Shaping a nanobody against a RimI-like acetylase

The starting design is a 115-residue nanobody set against a ribosomal protein S18 acetylase RimI-like enzyme from Weeksellaceae. All structures and binding outcomes here are computed predictions, not measurements.

Target sequence, possibly one domain of the protein: MEVIFAKTRNEMNVEYIHDYLTTSYWNKGITLEKVQKCIDNSLNFGIFINQKQIGYARVLTDFVRFAYLMDVFIDPNQQGRGYGKLLMEYVLEDEELKSLPGMLLATKDAHSLYEKFGFKKFTEENNSKFMILKRPD

Starting nanobody: EVQLVESGGGLVQAGESLRLSCAASGSTSRFYYFGWYRQPPGKQREGVAAIIDGVITDYAESVKGRFAISKANAKNTVYLQMNSLRPEDTAVYYCKVLKAGKNYWGQGTQVTVSS

This is the structural model for those sequences.
């Protein structure tokens, strides 16, 4: 029952992260090579029980203004045990991220988790400030 | 800085009960994880009980059914109710919290169970 956190790329279990992400609704079919590229270009946050990775989060940031939280998950066999809150605390209290003006994320169905940490849905006014370029598949 | 103060240890006879307390301070945000550990004489420190998010509990097999961990609402205080104490429960008991991925330990409180 030893809970450990780590942020070093070498501590991330790339195969485990890939196994989860490639079946996720937001990254279905992602290759191991692409997962490695994401890891190499982001801040990585891992949560481990008994030296086995049970969760992950990733933040893309310029360390000045923009931070985007992505790929947050807890192992399905470990959900409902409070580990998601522990992982979120670890991410949000990171000293480099804590100094930034804020953080964005997108979620299909986890709004209540993130709201407990102060995330808010965009208002109508704020939504109008964002534009998207969608490329063909 | 995060600080932990344990209390409630002492000398009791086998079969009796004790209640340990741990008060955590030194943070503006709440603590999501509290753990109780113990170090028996001449042995390594071992996990006893944990409570996550104030409600999710886990126990070592040797104490299941005898010990109960709980957290006071709106307080950073956690309790360990120890019932049906045995001589093998004799140890220094430590409180631990996780805060932003770091472990913080109390100084420990002695529990001695005589036969």
């Amino acid at each position: 029952m030893e809970v450990i956190f780590a942020k070093t790329r070498n501590e991330m279990n790339v195969e485990y992260i890939h196994d989860y992400l490639t079946t996720s609704y937001w990254n279905k079919g992602i290759t191991l090579e692409k997962v490695q590229k994401c890891i190499d270009n982001s801040l990585n946050f891992g949560i481990f029980i008994n030296q086995k990775q049970i969760g992950y989060a990733r933040v893309l940031t310029d360390f000045v203004r923009f931070a985007y939280l992505m790929d947050v998950f807890i192992d399905p066999n470990q959900q409902g045990r409070g580990y998601g809150k522990l992982l979120m605390e670890y991410v949000l209290e990171d000293e480099e991220l804590k100094s930034l003006p804020g953080m964005l994320l997108a979620t299909k169905d986890a709004h209540s988790l993130y709201e407990k940490f102060g995330f808010k849905k965009f208002t109508e006014e704020n939504n109008s400030k964002f534009m998207i370029l969608k490329r063909p598949d | 800085e995060v600080q932990l103060v344990e209390s409630g240890g002492g000398l009791v006879q086998a079969g009796e009960s004790l209640r340990l307390s741990c008060a955590a301070s030194g943070s503006t945000s709440r603590f999501y994880y509290f753990g109780w550990y113990r170090q028996p004489p001449g042995k390594q420190r071992e996990g006893v009980a944990a409570i996550i998010d104030g409600v999710i509990t886990d126990y070592a097999e040797s104490v299941k059914g005898r010990f109960a961990i709980s957290k006071a609402n709106a307080k950073n205080t956690v309790y360990l109710q120890m019932n049906s104490l045995r001589p093998e429960d004799t140890a220094v008991y430590y409180c631990k919290v996780l805060k932003a991925g770091k472990n913080y330990w109390g100084q420990g409180t002695q529990v001695t169970v005589s036969s």

Numbering is sequential along each chain and follows no antibody scheme. In the binder's CDR1, Tyr32 lies against target Lys85, Glu89 and Phe117, and Tyr33 against target Leu86. CDR2 covers the target's Met1 and its stretch from Arg81 to Tyr83, with binder Asp53 forming a salt bridge to Lys85. CDR3 meets target Val3, Glu89 and Glu93, and the backbone of binder Ala100 hydrogen-bonds to Glu89. Every change below is made in the binder.

The first step puts lysine in place of Asp58, methionine in place of Lys99 and arginine in place of Gly101. Asp58 touches target Met1, Lys99 forms a salt bridge with target Glu89, and Gly101 grazes target Phe5 and Tyr90. The combination is predicted to impair binding. The variant cannot be placed reliably on the target, and no one change can be blamed.

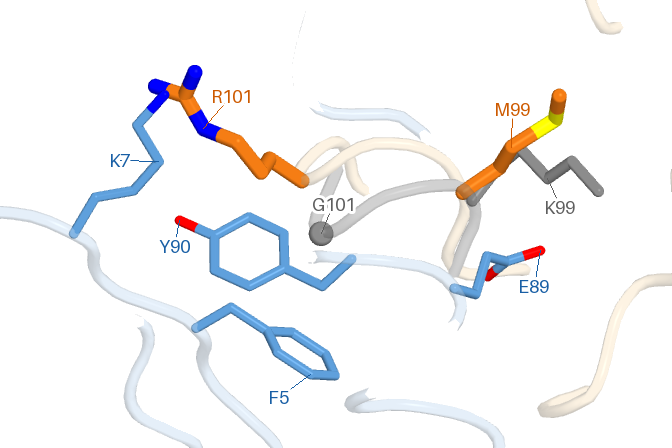
Arginine in place of Gly101 and methionine in place of Lys99 are laid onto the earlier pose near target Phe5, Lys7, Glu89 and Tyr90, with old side chains gray, new ones orange and target residues blue. Only one of the repeated predictions is pictured each time, with dashes for its possible hydrogen bonds; the discussion ignores those that don't recur across predictions.

Next comes tyrosine in place of Asp53, the partner of target Lys85. Predicted affinity is lower than for the starting design. No dependable arrangement emerges, plausibly because a neutral ring cannot replace the charge pair.

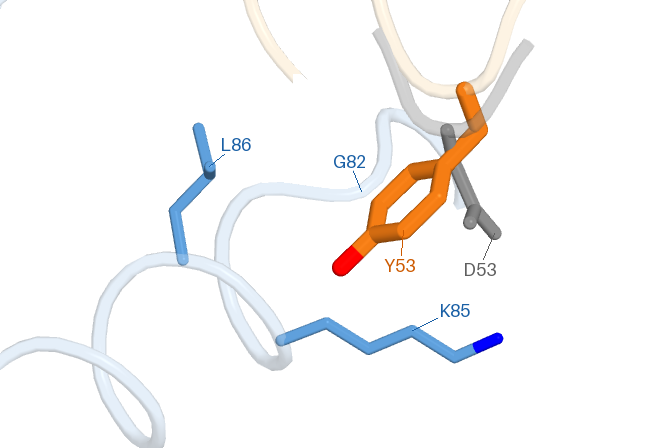
Tyrosine in place of Asp53, near target Gly82, Lys85 and Leu86.

Valine in place of Tyr33 shortens the side chain resting on target Leu86. This change is computed to be unfavorable. The binding geometry becomes uncertain, and a small branched group may cover the leucine less well than a ring.

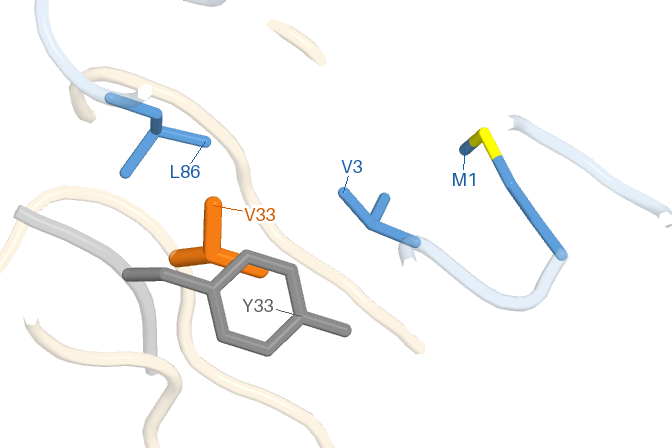
Valine in place of Tyr33, near target Met1, Val3 and Leu86.

Arginine in place of Ala50 lengthens a CDR2 residue that only brushes target Met1. Predicted affinity increases greatly, making this the best design so far. Arg50 hydrogen-bonds to target Tyr83, while target Glu2 gains a hydrogen bond from binder Tyr37 and a salt bridge from binder Lys96. These additions seem to outweigh the nearby like charge of target Arg81.

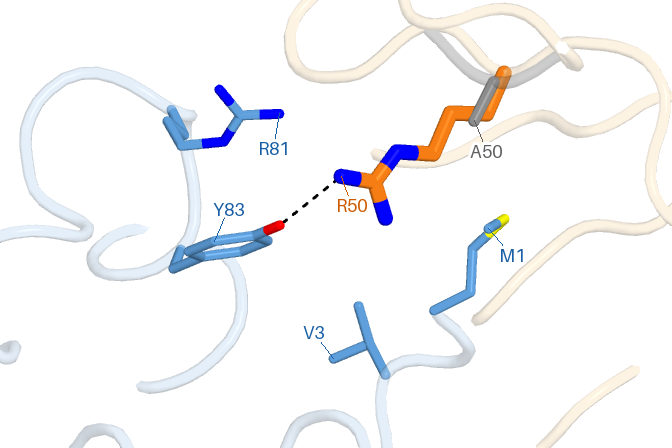
Arginine in place of Ala50, near target Met1, Val3, Arg81 and Tyr83.

With Arg50 carried forward, the next step tries tryptophan in place of Gly101, at the edge of target Phe5 and Tyr90. Predicted affinity decreases sharply. The complex has no trustworthy geometry, suggesting that this part of CDR3 needs glycine's small size or backbone freedom.

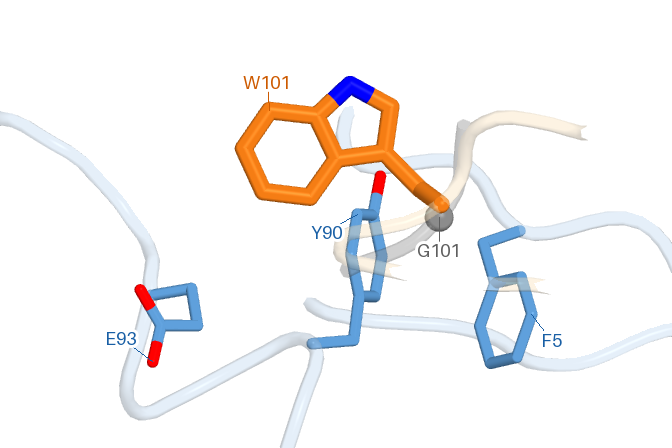
Tryptophan in place of Gly101, near target Phe5, Tyr90 and Glu93.

Another step combines leucine in place of Arg50, asparagine in place of Ile56 and isoleucine in place of Gly101. On the target, the old residues respectively bond to Tyr83, lean on Arg81 and skim Phe5 and Tyr90. The set is computed to be strongly unfavorable. Without a reliable placement, both the removed hydrogen-bond donor and the lost glycine remain possible causes.

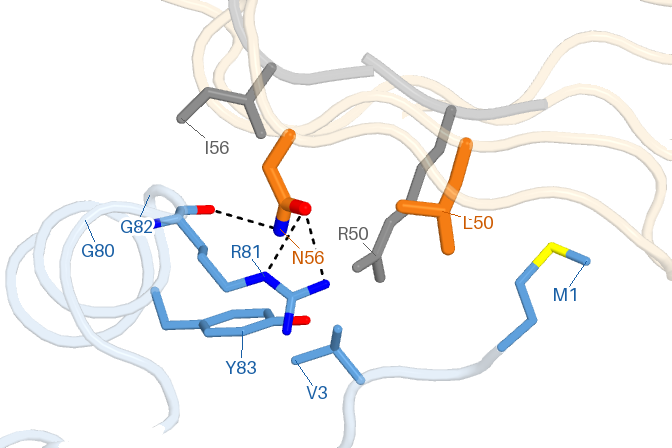
Leucine in place of Arg50 and asparagine in place of Ile56, near target Met1, Arg81 and Tyr83.

Threonine in place of Ser29, alanine in place of Arg50 and threonine in place of Ile56 come together next. Ser29 is in faint contact with target Glu93, Arg50 bonds to target Tyr83, and Ile56 lies against target Arg81. Predicted affinity is about unchanged, so the Arg50 design stays. Thr29 grazes target Glu89 and Ala50 has no steady partner, but Thr56 touches target Arg81 and hydrogen-bonds to its backbone. Binder Tyr32, Tyr33 and Asp58 gain contacts, while Leu98 loses target Phe5. Gains and losses may roughly cancel.

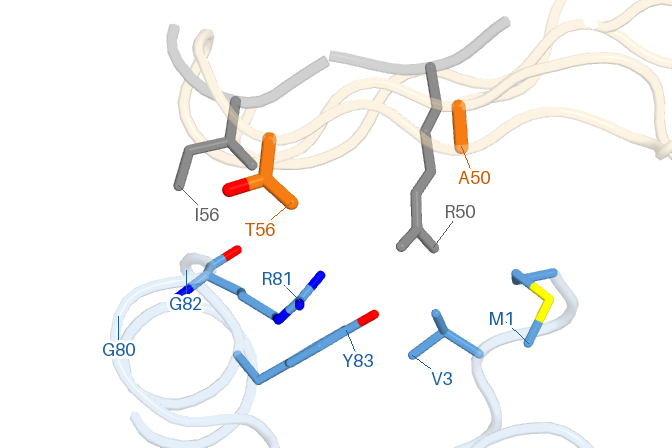
Threonine in place of Ile56 and alanine in place of Arg50, near target Met1, Arg81 and Tyr83.

Phenylalanine in place of Gly101 introduces a ring where the binder scarcely reaches target Phe5 and Tyr90. It is predicted to impair binding severely. No clear binding mode results. Aromatic rings often pair well, but there may be no room for one here.

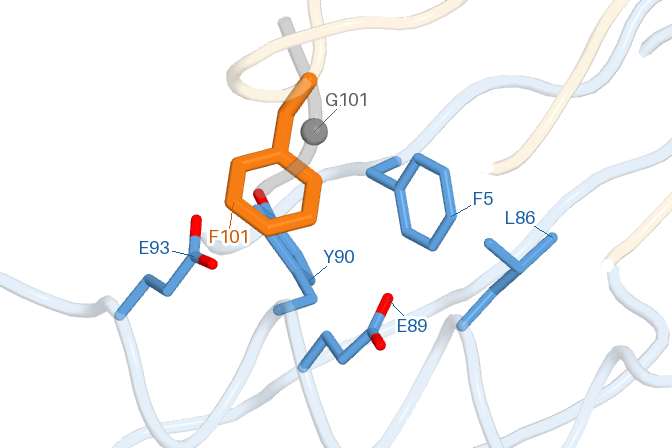
Phenylalanine in place of Gly101, near target Phe5, Leu86, Glu89, Tyr90 and Glu93.

Phenylalanine in place of Lys99 removes the charge that pairs with target Glu89. Predicted affinity is higher, and Phe99 joins Arg50 in the best design so far. The ring lies across target Glu89 and Glu93, one helical turn apart. Exposed salt bridges often contribute little because water competes for the charges, so covering the glutamates' carbon stems may be worth more.

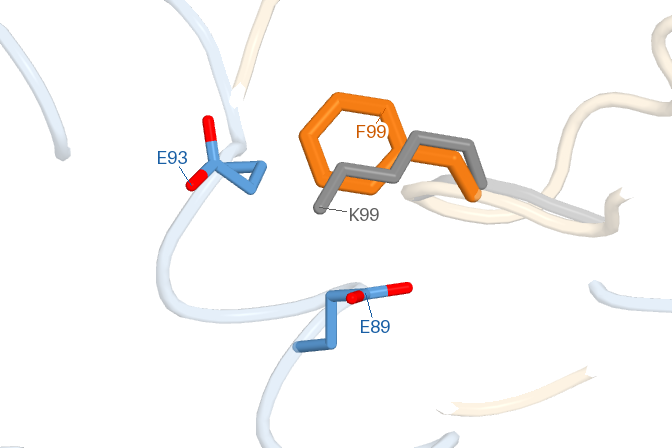
Phenylalanine in place of Lys99, near target Glu89 and Glu93.

Isoleucine in place of Leu98 moves the branch point of a side chain that now touches target Val3 and Phe5. The change is computed to be roughly neutral and is not kept. Ile98 retains only the Phe5 contact, but its similar size and hydrophobicity apparently suffice.

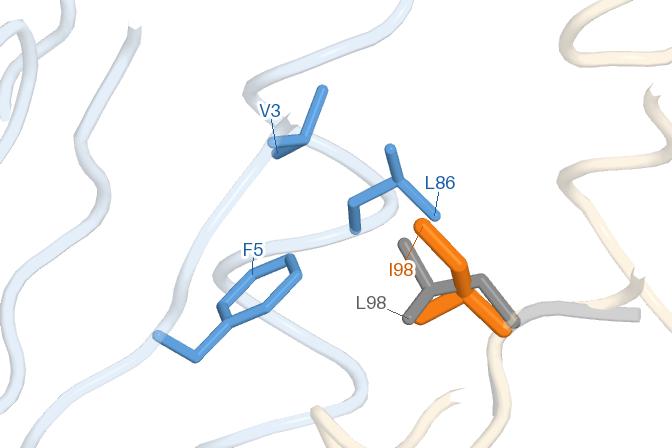
Isoleucine in place of Leu98, near target Val3, Phe5 and Leu86.

The following step joins isoleucine in place of Leu98 with alanine in place of Arg50 and valine in place of Thr57. Leu98 covers target Val3 and Phe5, Arg50 bonds to target Tyr83 close to Arg81, and Thr57 has no lasting contact. The set is predicted to improve binding greatly, and all three changes are carried forward with Phe99.

Val57 now rests on target Met1 and Arg81, Ile98 meets Val3 and Phe5, and Ala50 brushes Met1. Binder Ile52 and Val55 take over from Ile56 against Arg81, binder Tyr32 gains target Leu86, and binder Tyr37 leaves target Glu2. Nonpolar cover around Arg81, with the neighboring positive charge gone, is a plausible explanation, although the valine is never tested alone.

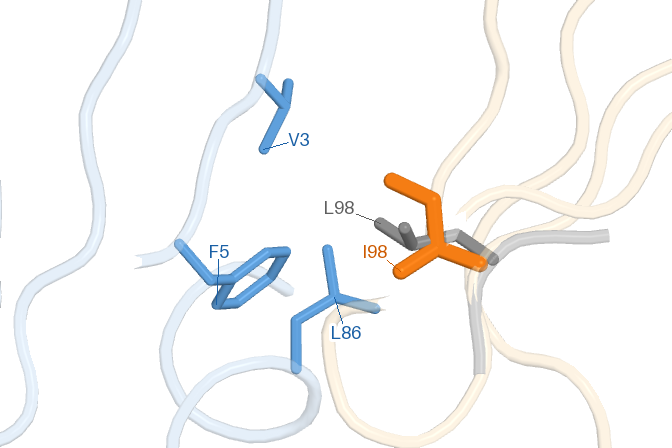
Isoleucine in place of Leu98, with target Val3, Phe5 and Leu86 alongside.

On this new background, valine in place of Gly101 adds a compact side chain at the light contact with target Phe5 and Tyr90. Predicted affinity is far lower. Val101 does lie against both rings, and binder Tyr33 gains target Val3, but binder Ile52 loses target Arg81. The contacts alone do not explain so large a drop, which may reflect strain in the loop.

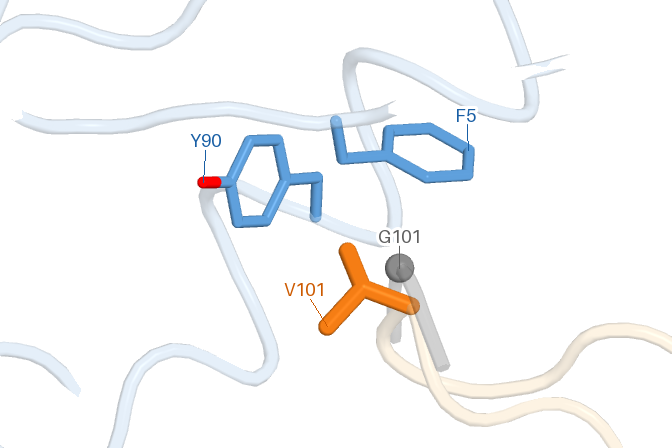
Valine in place of Gly101, near target Phe5 and Tyr90.

Threonine in place of Asp53 revisits the salt bridge to target Lys85. Predicted affinity decreases relative to the best design so far. Thr53 still touches the lysine but offers no opposite charge. Together with the tyrosine result, this suggests that the charge itself matters.

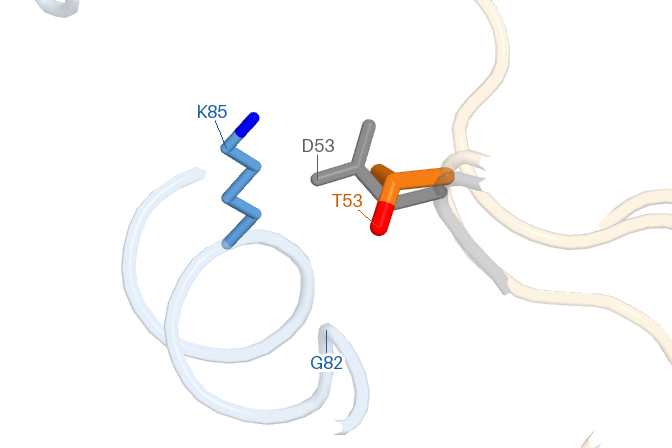
Threonine in place of Asp53, near target Gly82 and Lys85.

Leucine in place of Tyr32 is then combined with glutamate in place of Val55 and tryptophan in place of Gly101. On the target, Tyr32 spans Lys85, Leu86, Glu89 and Phe117, Val55 touches Arg81, and Gly101 skims Phe5 and Tyr90. The step is computed to be highly unfavorable. Leu32 no longer reaches Phe117, Glu55 meets Arg81 without a salt bridge, and Trp101 contacts target Phe5, Tyr90 and Glu93. CDR2 also loosens its hold on target Met1. Losing the glycine could be enough, but the effects cannot be separated.

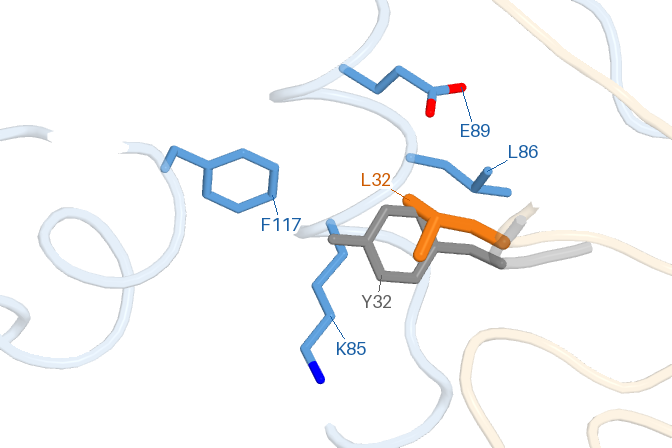
Leucine in place of Tyr32, near target Lys85, Leu86, Glu89 and Phe117.

Threonine in place of Ala50 modestly enlarges the residue that brushes target Met1. Predicted affinity holds about level, and alanine stays. Thr50 makes fuller contact with Met1 and binder Tyr33 gains target Val3, so there seems to be room here but little reward for filling it this way.

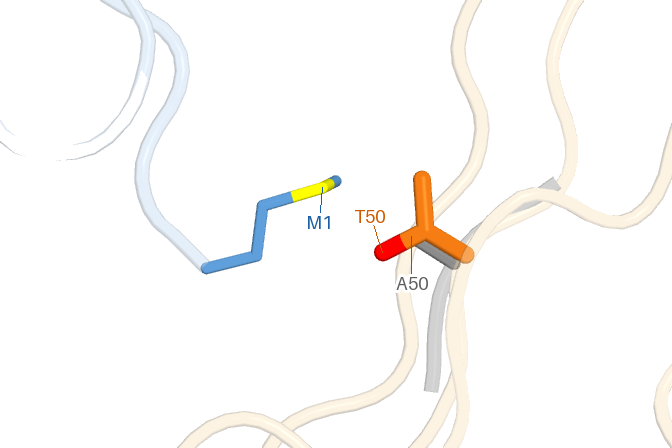
Threonine in place of Ala50, near target Met1.

Valine in place of Tyr33, the ring against target Leu86, is now tried in the best design so far. It is predicted to impair binding greatly. Val33 keeps that contact, but binder Tyr32 loses Leu86 and binder Ile52 loses target Gly82 and Tyr83. The tyrosine probably helps position its neighbors.

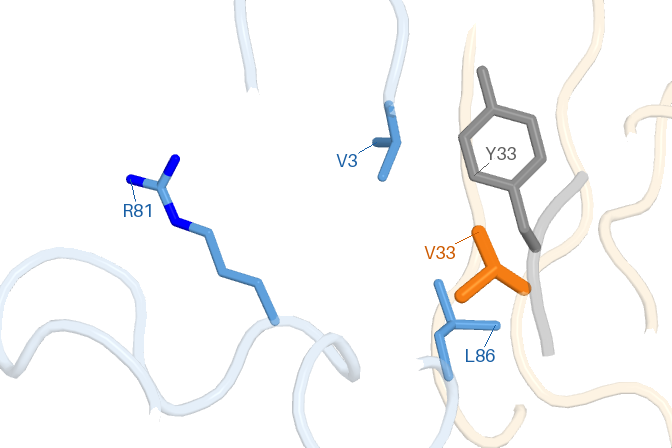
Valine in place of Tyr33, near target Val3, Arg81 and Leu86.

The best design overall has valine in place of Thr57, isoleucine in place of Leu98 and phenylalanine in place of Lys99, with position 50 back at alanine. Its predicted affinity is far higher than at the start, and its interface is modelled with confidence.

Final nanobody: EVQLVESGGGLVQAGESLRLSCAASGSTSRFYYFGWYRQPPGKQREGVAAIIDGVIVDYAESVKGRFAISKANAKNTVYLQMNSLRPEDTAVYYCKVIFAGKNYWGQGTQVTVSS

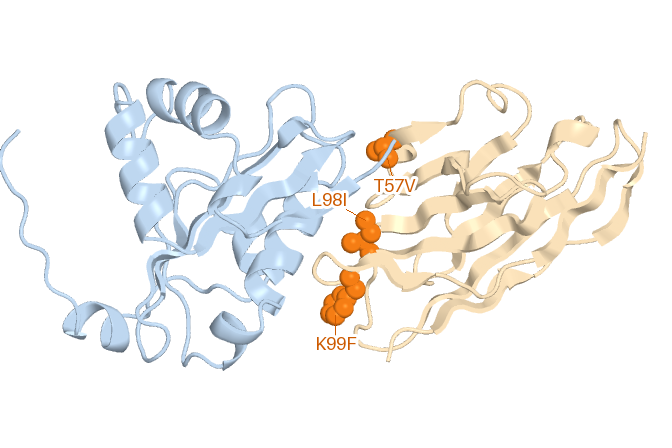
The whole final complex, with the target pale blue, the binder pale orange and side chains that differ from the start as orange spheres.

Against this target, the predictions favor tyrosines at binder positions 32 and 33 over the helix bearing Leu86, and a negative charge at 53 facing target Lys85. In CDR2 they favor nonpolar side chains at 52, 55 and 57 around target Arg81, with Asp58 hydrogen-bonded to the backbone of target Met1. Alanine or threonine serves at 50 in that setting, although arginine helps the starting design. In CDR3 they favor a branched hydrophobic residue at 98 against target Val3 and Phe5, and phenylalanine at 99 across target Glu89 and Glu93, beside the backbone hydrogen bond from Ala100. They argue against shrinking binder Tyr33, neutralizing Asp53 or replacing Gly101, even when the replacement makes more contact.